# A nanobody against a bacterial ABM domain, swap by swap

The surface this nanobody covers is a helical patch on a bacterial ABM domain-containing protein. A proline and two leucines lie among arginines, glutamates and a glutamine, so greasy and charged side chains sit close together.

Target sequence: MTACFAVIFTSTRTEGDNGYAEAAERMDLLVREQPGFLGVESVRGADGVGITVSYWQSEAAILAWRQHPEHRLIQERGRLQWYSAFHTRVCKVEREYRFSL

Starting nanobody (VHH): EVQLLESGGGLVQPGGSLRLSCAASGFSSGEDIDSWVRQAPGKGPEWVSGIFISGGYSAYARSVKGRFTISRDNSKNTLYLQMNSLRAEDTAVYYCARSVDDYDGLGEETVKFYRGQGTLVTVSS

Predicted starting complex, target first:
Amino acid sequence: MTACFAVIFTSTRTEGDNGYAEAAERMDLLVREQPGFLGVESVRGADGVGITVSYWQSEAAILAWRQHPEHRLIQERGRLQWYSAFHTRVCKVEREYRFSL
Amino acid sequence: EVQLLESGGGLVQPGGSLRLSCAASGFSSGEDIDSWVRQAPGKGPEWVSGIFISGGYSAYARSVKGRFTISRDNSKNTLYLQMNSLRAEDTAVYYCARSVDDYDGLGEETVKFYRGQGTLVTVSS
Repeated sequence: MTACFAVIFTSTRTEGDNGYAEAAERMDLLVREQPGFLGVESVRGADGVGITVSYWQSEAAILAWRQHPEHRLIQERGRLQWYSAFHTRVCKVEREYRFSL
Repeated sequence: EVQLLESGGGLVQPGGSLRLSCAASGFSSGEDIDSWVRQAPGKGPEWVSGIFISGGYSAYARSVKGRFTISRDNSKNTLYLQMNSLRAEDTAVYYCARSVDDYDGLGEETVKFYRGQGTLVTVSS
């Protein structure tokens, strides 16, 4: 099985959109162009708490994305405007199981 | 010690221009991001613009794009915001901010955030 890494980003949004939806759409398009990107899942509850999990082939790919100039400016904007709190975990996927009807 | 000092705020009529400055001191070298953030009375903070210390890449909030220009003079370690075609809704305290990314490969991102005391911009007839 090919190694897979997950980045778990848990956040609490501040009030109002403040350009967040547009920025998130741009980041979704941009991240799909990144070397080593495998996929992303995201949800946000009505209370503003959100969880985004992105999947990557390597830690080097994660670092390159974190250092991407446009992504870094978006991260800065998040710290300054969009989030009251957030937490990031970088994980290695050791086992996987799938089910569907 | 680390400092960010804003200046250049004031009272201006709609359609006018102002240039804000932010002098930075005490920072180490590195890949840093400088930003302008504004806060109108009774509202949350609004990101306005950001630029890398290198000056190569910048971005703007949609509300100011085409009217405001962010720039740096690295020889003076000074950040600028040229504000043209000002409107009443641009009235706010403007802060400069710097984020220093100290990622060392230990599996946790470390970012130090610094913000100045702000400079007031009032756009009124």

The structures here are computer models, and each effect on binding is a prediction drawn from them, not a measurement. Residues are numbered sequentially along each chain, without an antibody numbering scheme. Every swap is in the binder, and each variant is compared with its parent, the best design up to that point.

## F113R

The binder's F113, in the CDR3 loop, rests against target L80. Swapping it for arginine makes little difference to the calculation, and the parent stays. R113 also reaches L80, probably using the hydrocarbon stretch of its side chain in place of the ring.

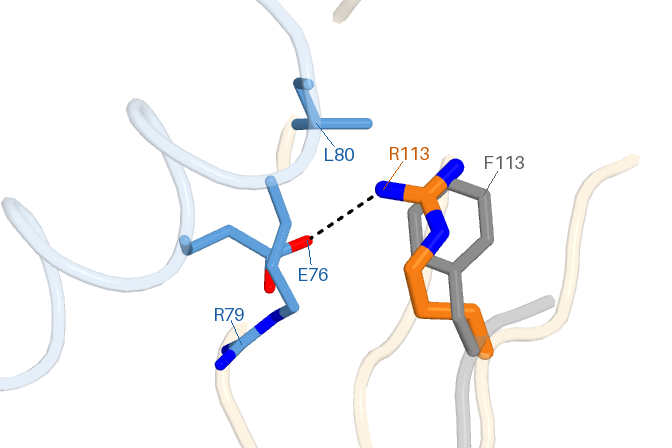
F113R beside target E76, R79 and L80, with the old side chain gray, the new one orange and target residues blue. Dashes in these pictures mark polar contacts in a single prediction; a bond that most other predictions lack is treated as absent in the text.

## G50N

G50, in CDR2, only grazes target L73. The calculation disfavors asparagine here, and the swap is dropped. The variant cannot be docked reliably, which hints that there is little room for a side chain.

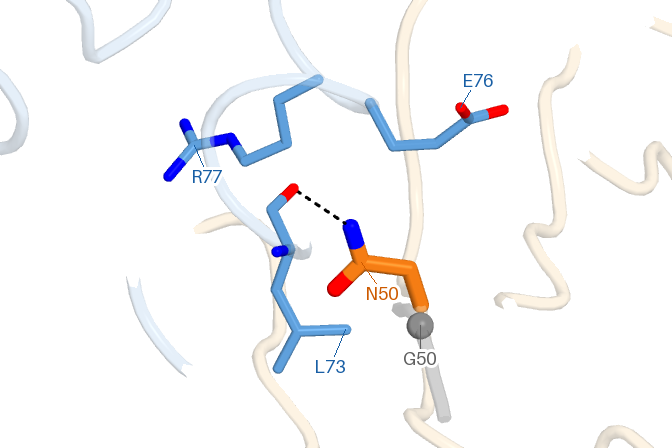
G50N with target L73, E76 and R77.

## Y57F

This swap takes the hydroxyl off CDR2's Y57, which lies against target P69, E70 and L73. The result is about even, so tyrosine stays. Phenylalanine keeps all three contacts, suggesting that the hydroxyl adds little. Elsewhere, binder S35 gains a hydrogen bond to target E76, while binder W47 stops packing against target Q81.

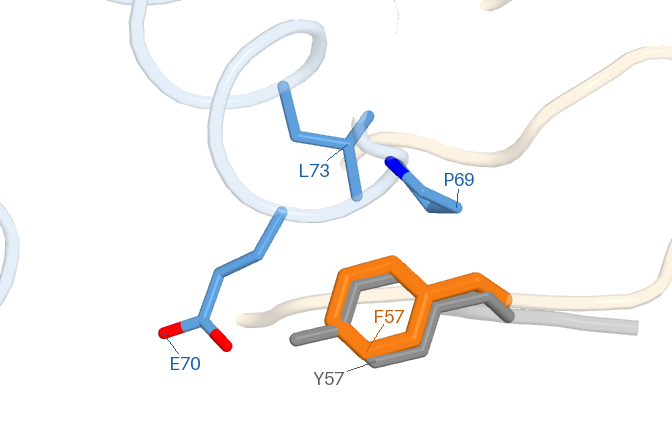
Y57F next to target P69, E70 and L73.

## S35E and V111Y

S35 in CDR1 brushes target E76 and L80, and V111 in CDR3 just reaches target R79. The pair is strongly disfavored and discarded, with no dependable model of the complex. A new negative charge near E76 could be responsible, but so could the tyrosine's bulk.

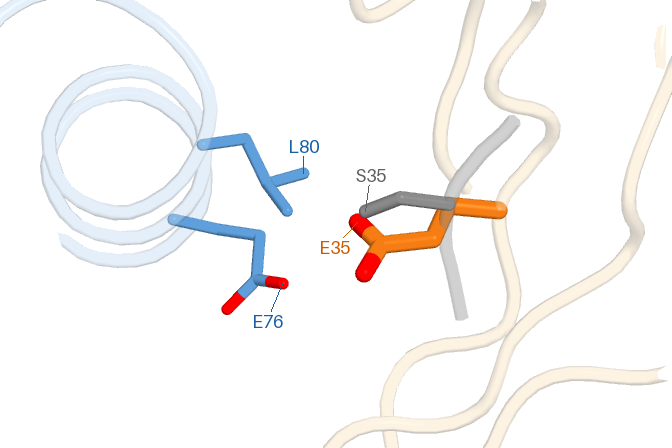
S35E near target E76 and L80.

## F52Y and A59F

Both swaps enlarge CDR2 residues: F52 leans on target P69 and R72, while A59 skims target L73. This variant is heavily disfavored, and the parent stands. Its placement on the target is uncertain. Crowding is plausible, though neither swap can be blamed alone.

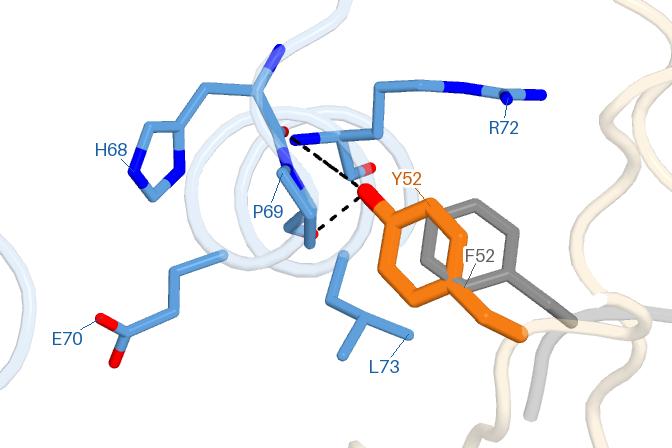
F52Y among target H68, P69, E70, R72 and L73.

## S35L and F52L

Leucine replaces both S35, at the fringe of target E76 and L80, and F52, which covers target P69 and R72. The calculation has no clear preference, so neither is kept.

L35 hardly meets L80, and L52 retains only P69. Binder W47 gains packing against L80 but loses its backbone hydrogen bond to target Q81, while binder S99 adds packing against E76. These gains and losses may simply cancel.

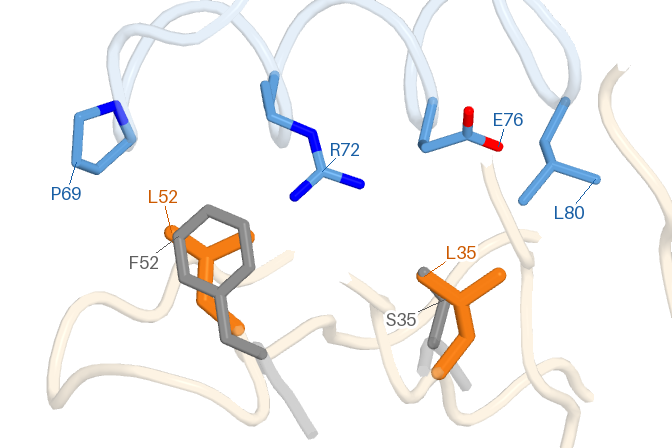
F52L and S35L with target P69, R72, E76 and L80.

## I33F

CDR1's I33 nestles among target R72, L73 and E76. Phenylalanine in its place is disfavored, so isoleucine remains. No trustworthy bound arrangement emerges, perhaps because a broad, rigid ring fits poorly among those three neighbors.

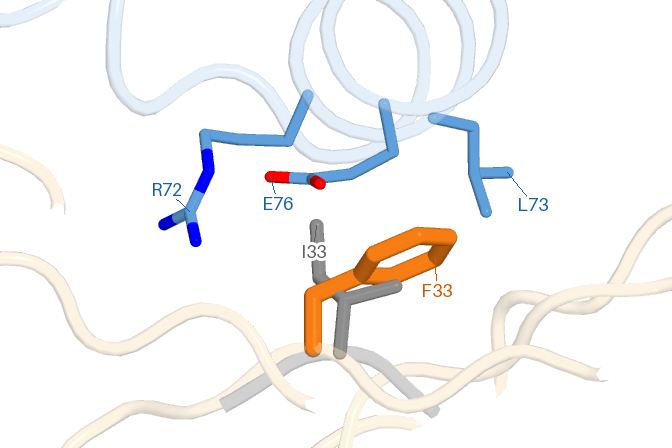
I33F alongside target R72, L73 and E76.

## S35N and S99D

Two serines change here: S35 lightly contacts target E76 and L80, and S99 in CDR3 hydrogen-bonds to E76. The calculation disfavors the combination, which is set aside. There is no reliable structure to inspect. Aspartate would replace a hydrogen-bond donor with a negative charge facing E76, a likely cost, although S35N may contribute too.

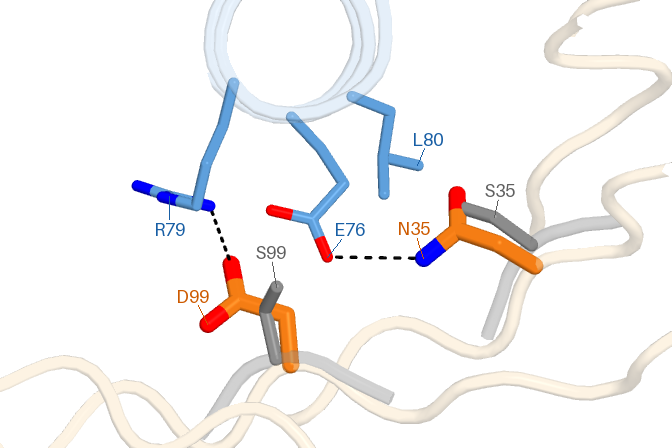
S99D and S35N near target E76, R79 and L80.

## G50F

An aromatic ring goes in at G50, which has only a glancing contact with target L73. It is strongly disfavored, and glycine stays. As with asparagine, the model finds no convincing way to seat the binder. With both a polar and a greasy residue faring badly, space looks like the limitation.

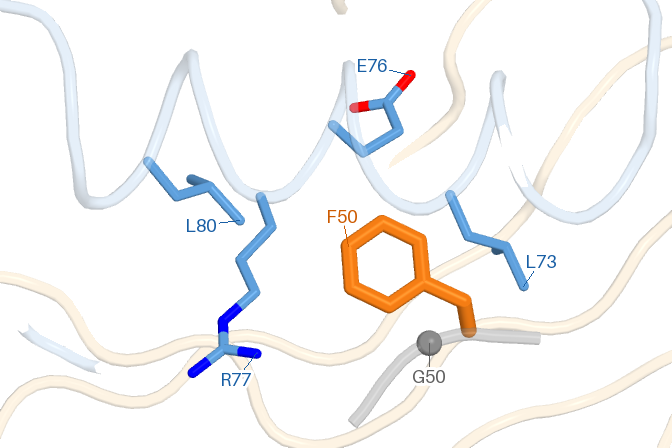
G50F with target L73, E76, R77 and L80.

## E31N and D101Y

This variant removes two acidic residues. E31 in CDR1 holds target R72 through a salt bridge and a backbone hydrogen bond, while D101 in CDR3 scarcely reaches that arginine. The calculation favors the pair, and it becomes the parent.

N31 has no consistent contact, but Y101 lies against R72 and hydrogen-bonds to target E76. Tyrosine offers a flat face to an arginine and a hydroxyl to a carboxylate, which may outweigh the lost salt bridge. Still, the result belongs to both swaps together.

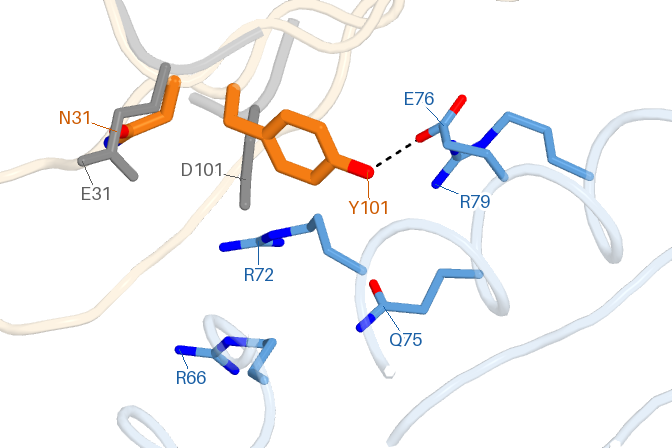
D101Y and E31N among target R66, R72, Q75, E76 and R79.

## Y57N

Y57, spanning target P69, E70 and L73, shrinks to asparagine. The swap is favored and carried forward.

N57 touches only P69, and other contacts shift. Binder A59 takes over from I33 against L73, and binder N31 forms a backbone hydrogen bond to target R72. Since phenylalanine changed little, removing the ring may be what lets the binder settle differently.

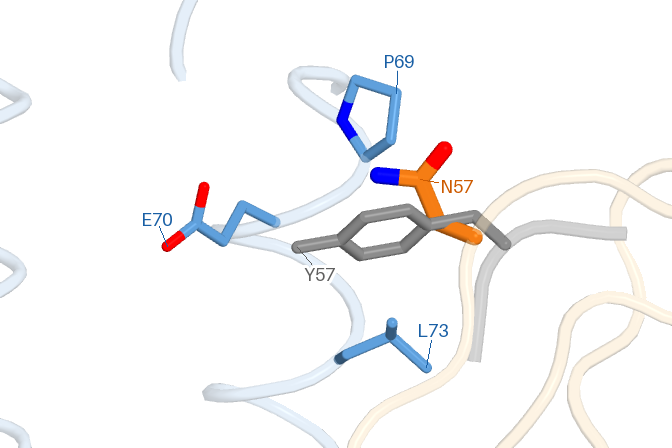
Y57N beside target P69, E70 and L73.

## G50W

Tryptophan, the largest residue, replaces G50 at the edge of target L73. The calculation disfavors it by a wide margin, leaving the parent in place. Once again the binder cannot be positioned with confidence, consistent with a tight space at this position.

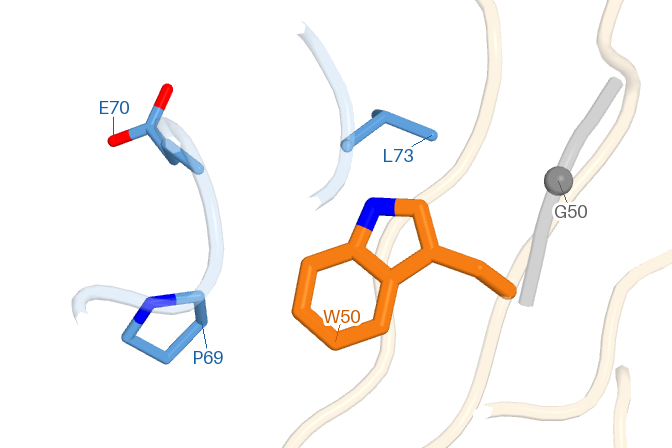
G50W with target P69, E70 and L73.

## N31S and Y101T

In the current parent, N31 makes a backbone hydrogen bond to target R72. Y101 presses against target R72 and E76 and hydrogen-bonds to E76 and R79. Replacing the two with serine and threonine is disfavored, so both stay.

S31 makes no lasting contact, T101 merely brushes R72, and the contact with target L73 passes from binder A59 back to I33. Threonine has a hydroxyl but probably lacks tyrosine's reach, though its effect is not separated from that of N31S.

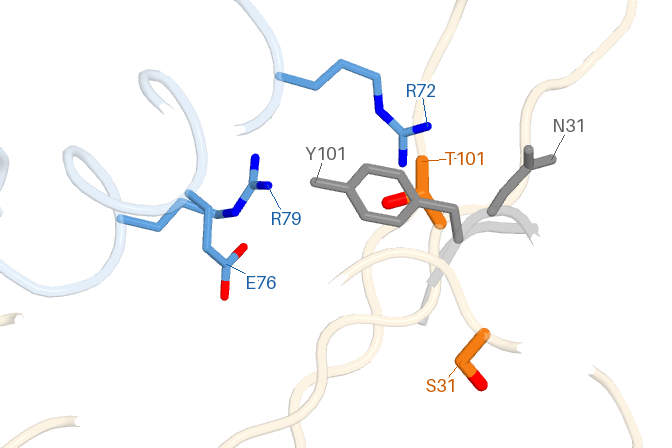
Y101T and N31S near target R72, E76 and R79.

## F113W

F113, still against target L80, grows into tryptophan. The calculation is essentially indifferent, and the parent is retained. W113 has no stable contact with the target, so the phenyl ring's contact with L80 may have been worth little.

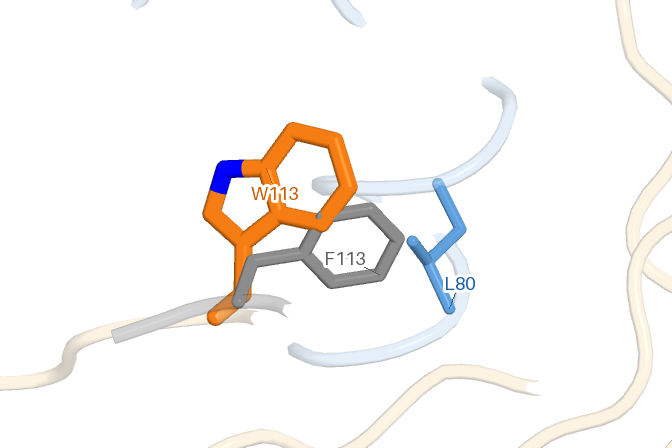
F113W and target L80.

## F52I

F52 now contacts target P69, R72 and L73. Isoleucine is favored here, giving a new parent. I52 keeps P69 and L73 and lets go of R72. A compact, branched hydrocarbon may fit those two nonpolar residues better than a ring does. The earlier tie with leucine is not a clean comparison, since it came with S35L in another parent.

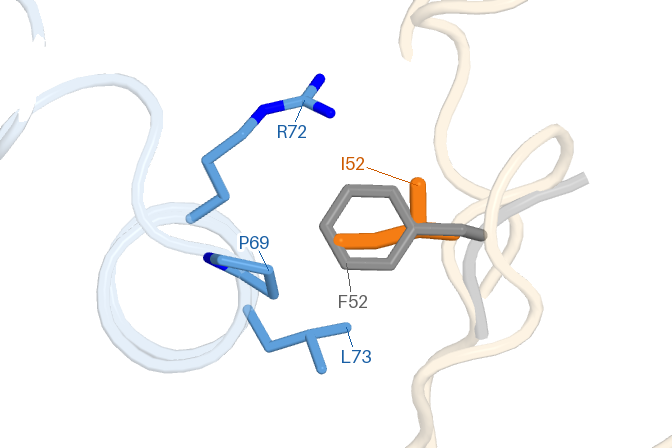
F52I next to target P69, R72 and L73.

## F113I

Isoleucine replaces the F113 ring that sits on target L80. The calculation favors this swap, and it is kept.

I113 contacts both R79 and L80 of the target. Meanwhile, target E76 gains a hydrogen bond from binder S35 and loses the one from Y101. The branched shape may help by reaching R79 as well, a contact that neither arginine nor tryptophan makes here.

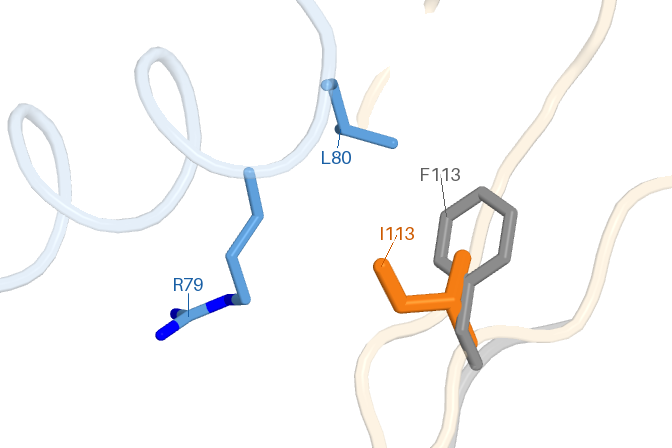
F113I beside target R79 and L80.

## A59I and Y103H

A59 sits against target L73, whereas Y103 in CDR3 has no regular partner on the target. Together, these swaps are disfavored and are not adopted.

I59 reaches target I74 as well as L73, H103 remains unengaged, and binder W47 loses its backbone hydrogen bond to target Q81. Extra bulk at position 59 might nudge the binder out of place, but an effect of H103 on its own loop cannot be excluded.

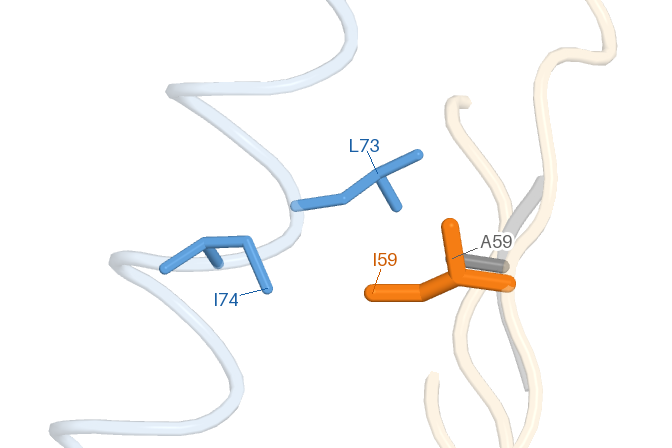
A59I with target L73 and I74.

## I52Q

I52, lying over target P69 and L73, becomes glutamine. The variant is strongly disfavored, and isoleucine stays.

Q52 touches the same two residues, but binder N57, A59 and I113 lose their packing against target P69, L73 and L80, respectively. Binder E109 gains a contact with target R66 and a salt bridge to R72, evidently too little to compensate. A polar amide probably gives up water here without finding a hydrogen-bond partner.

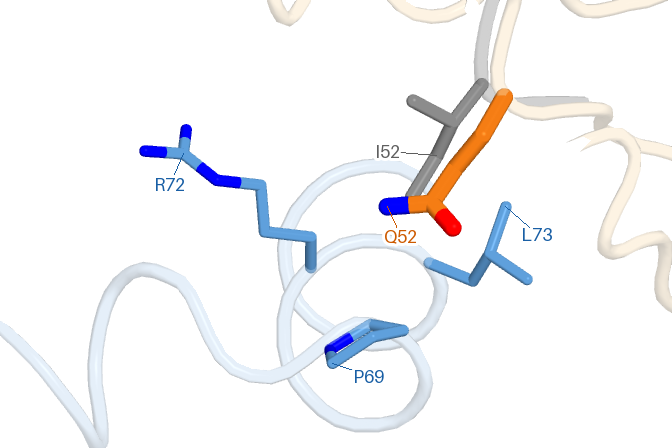
I52Q near target P69, R72 and L73.

## The final design: E31N, F52I, Y57N, D101Y and F113I

The best design of the series carries these five swaps. The calculation favors it strongly over the start, and its interface is predicted with confidence.

Final sequence: EVQLLESGGGLVQPGGSLRLSCAASGFSSGNDIDSWVRQAPGKGPEWVSGIIISGGNSAYARSVKGRFTISRDNSKNTLYLQMNSLRAEDTAVYYCARSVYDYDGLGEETVKIYRGQGTLVTVSS

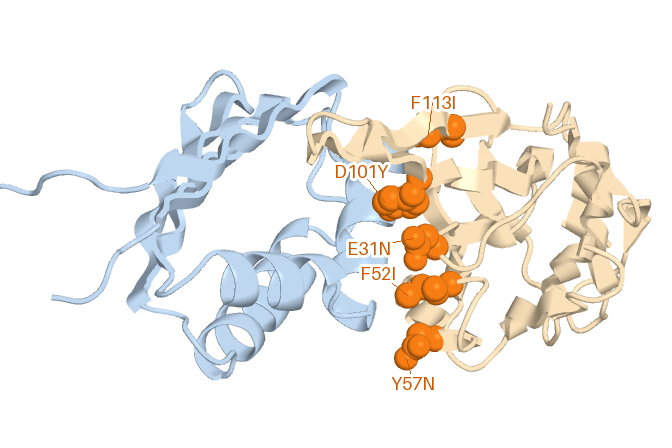
The whole final complex, with the target pale blue, the binder pale orange and side chains that differ from the start as orange spheres.

## What this target wants from a binder

The predictions favor compact hydrocarbon side chains over the target's nonpolar spots. Binder I52 covers target P69 and L73, flanked by the small N57 and A59, while binder I113 meets target R79 and L80. Binder V37, W47 and A97 also surround L80, W47 makes a backbone hydrogen bond to target Q81, and binder R62 pairs with target E22, though no swap tests these four positions.

Around the target's charged R72, E76 and R79, the favored design uses neutral partners. Binder S35 and S99 offer small hydroxyls to E76, and I33 fits against R72 and E76. Y101, favored together with N31, lays its ring on R72 and hydrogen-bonds to R79.

For predicted binding, the things to avoid in the binder are added bulk at G50, a phenyl ring at 33 and a polar amide at 52. Paired swaps also argue, less firmly, against acids facing target E76 and large residues at binder position 59. Bigger side chains and extra contacts do not reliably help: at binder positions 52, 57 and 113, the calculation prefers a smaller residue to the original aromatic ring.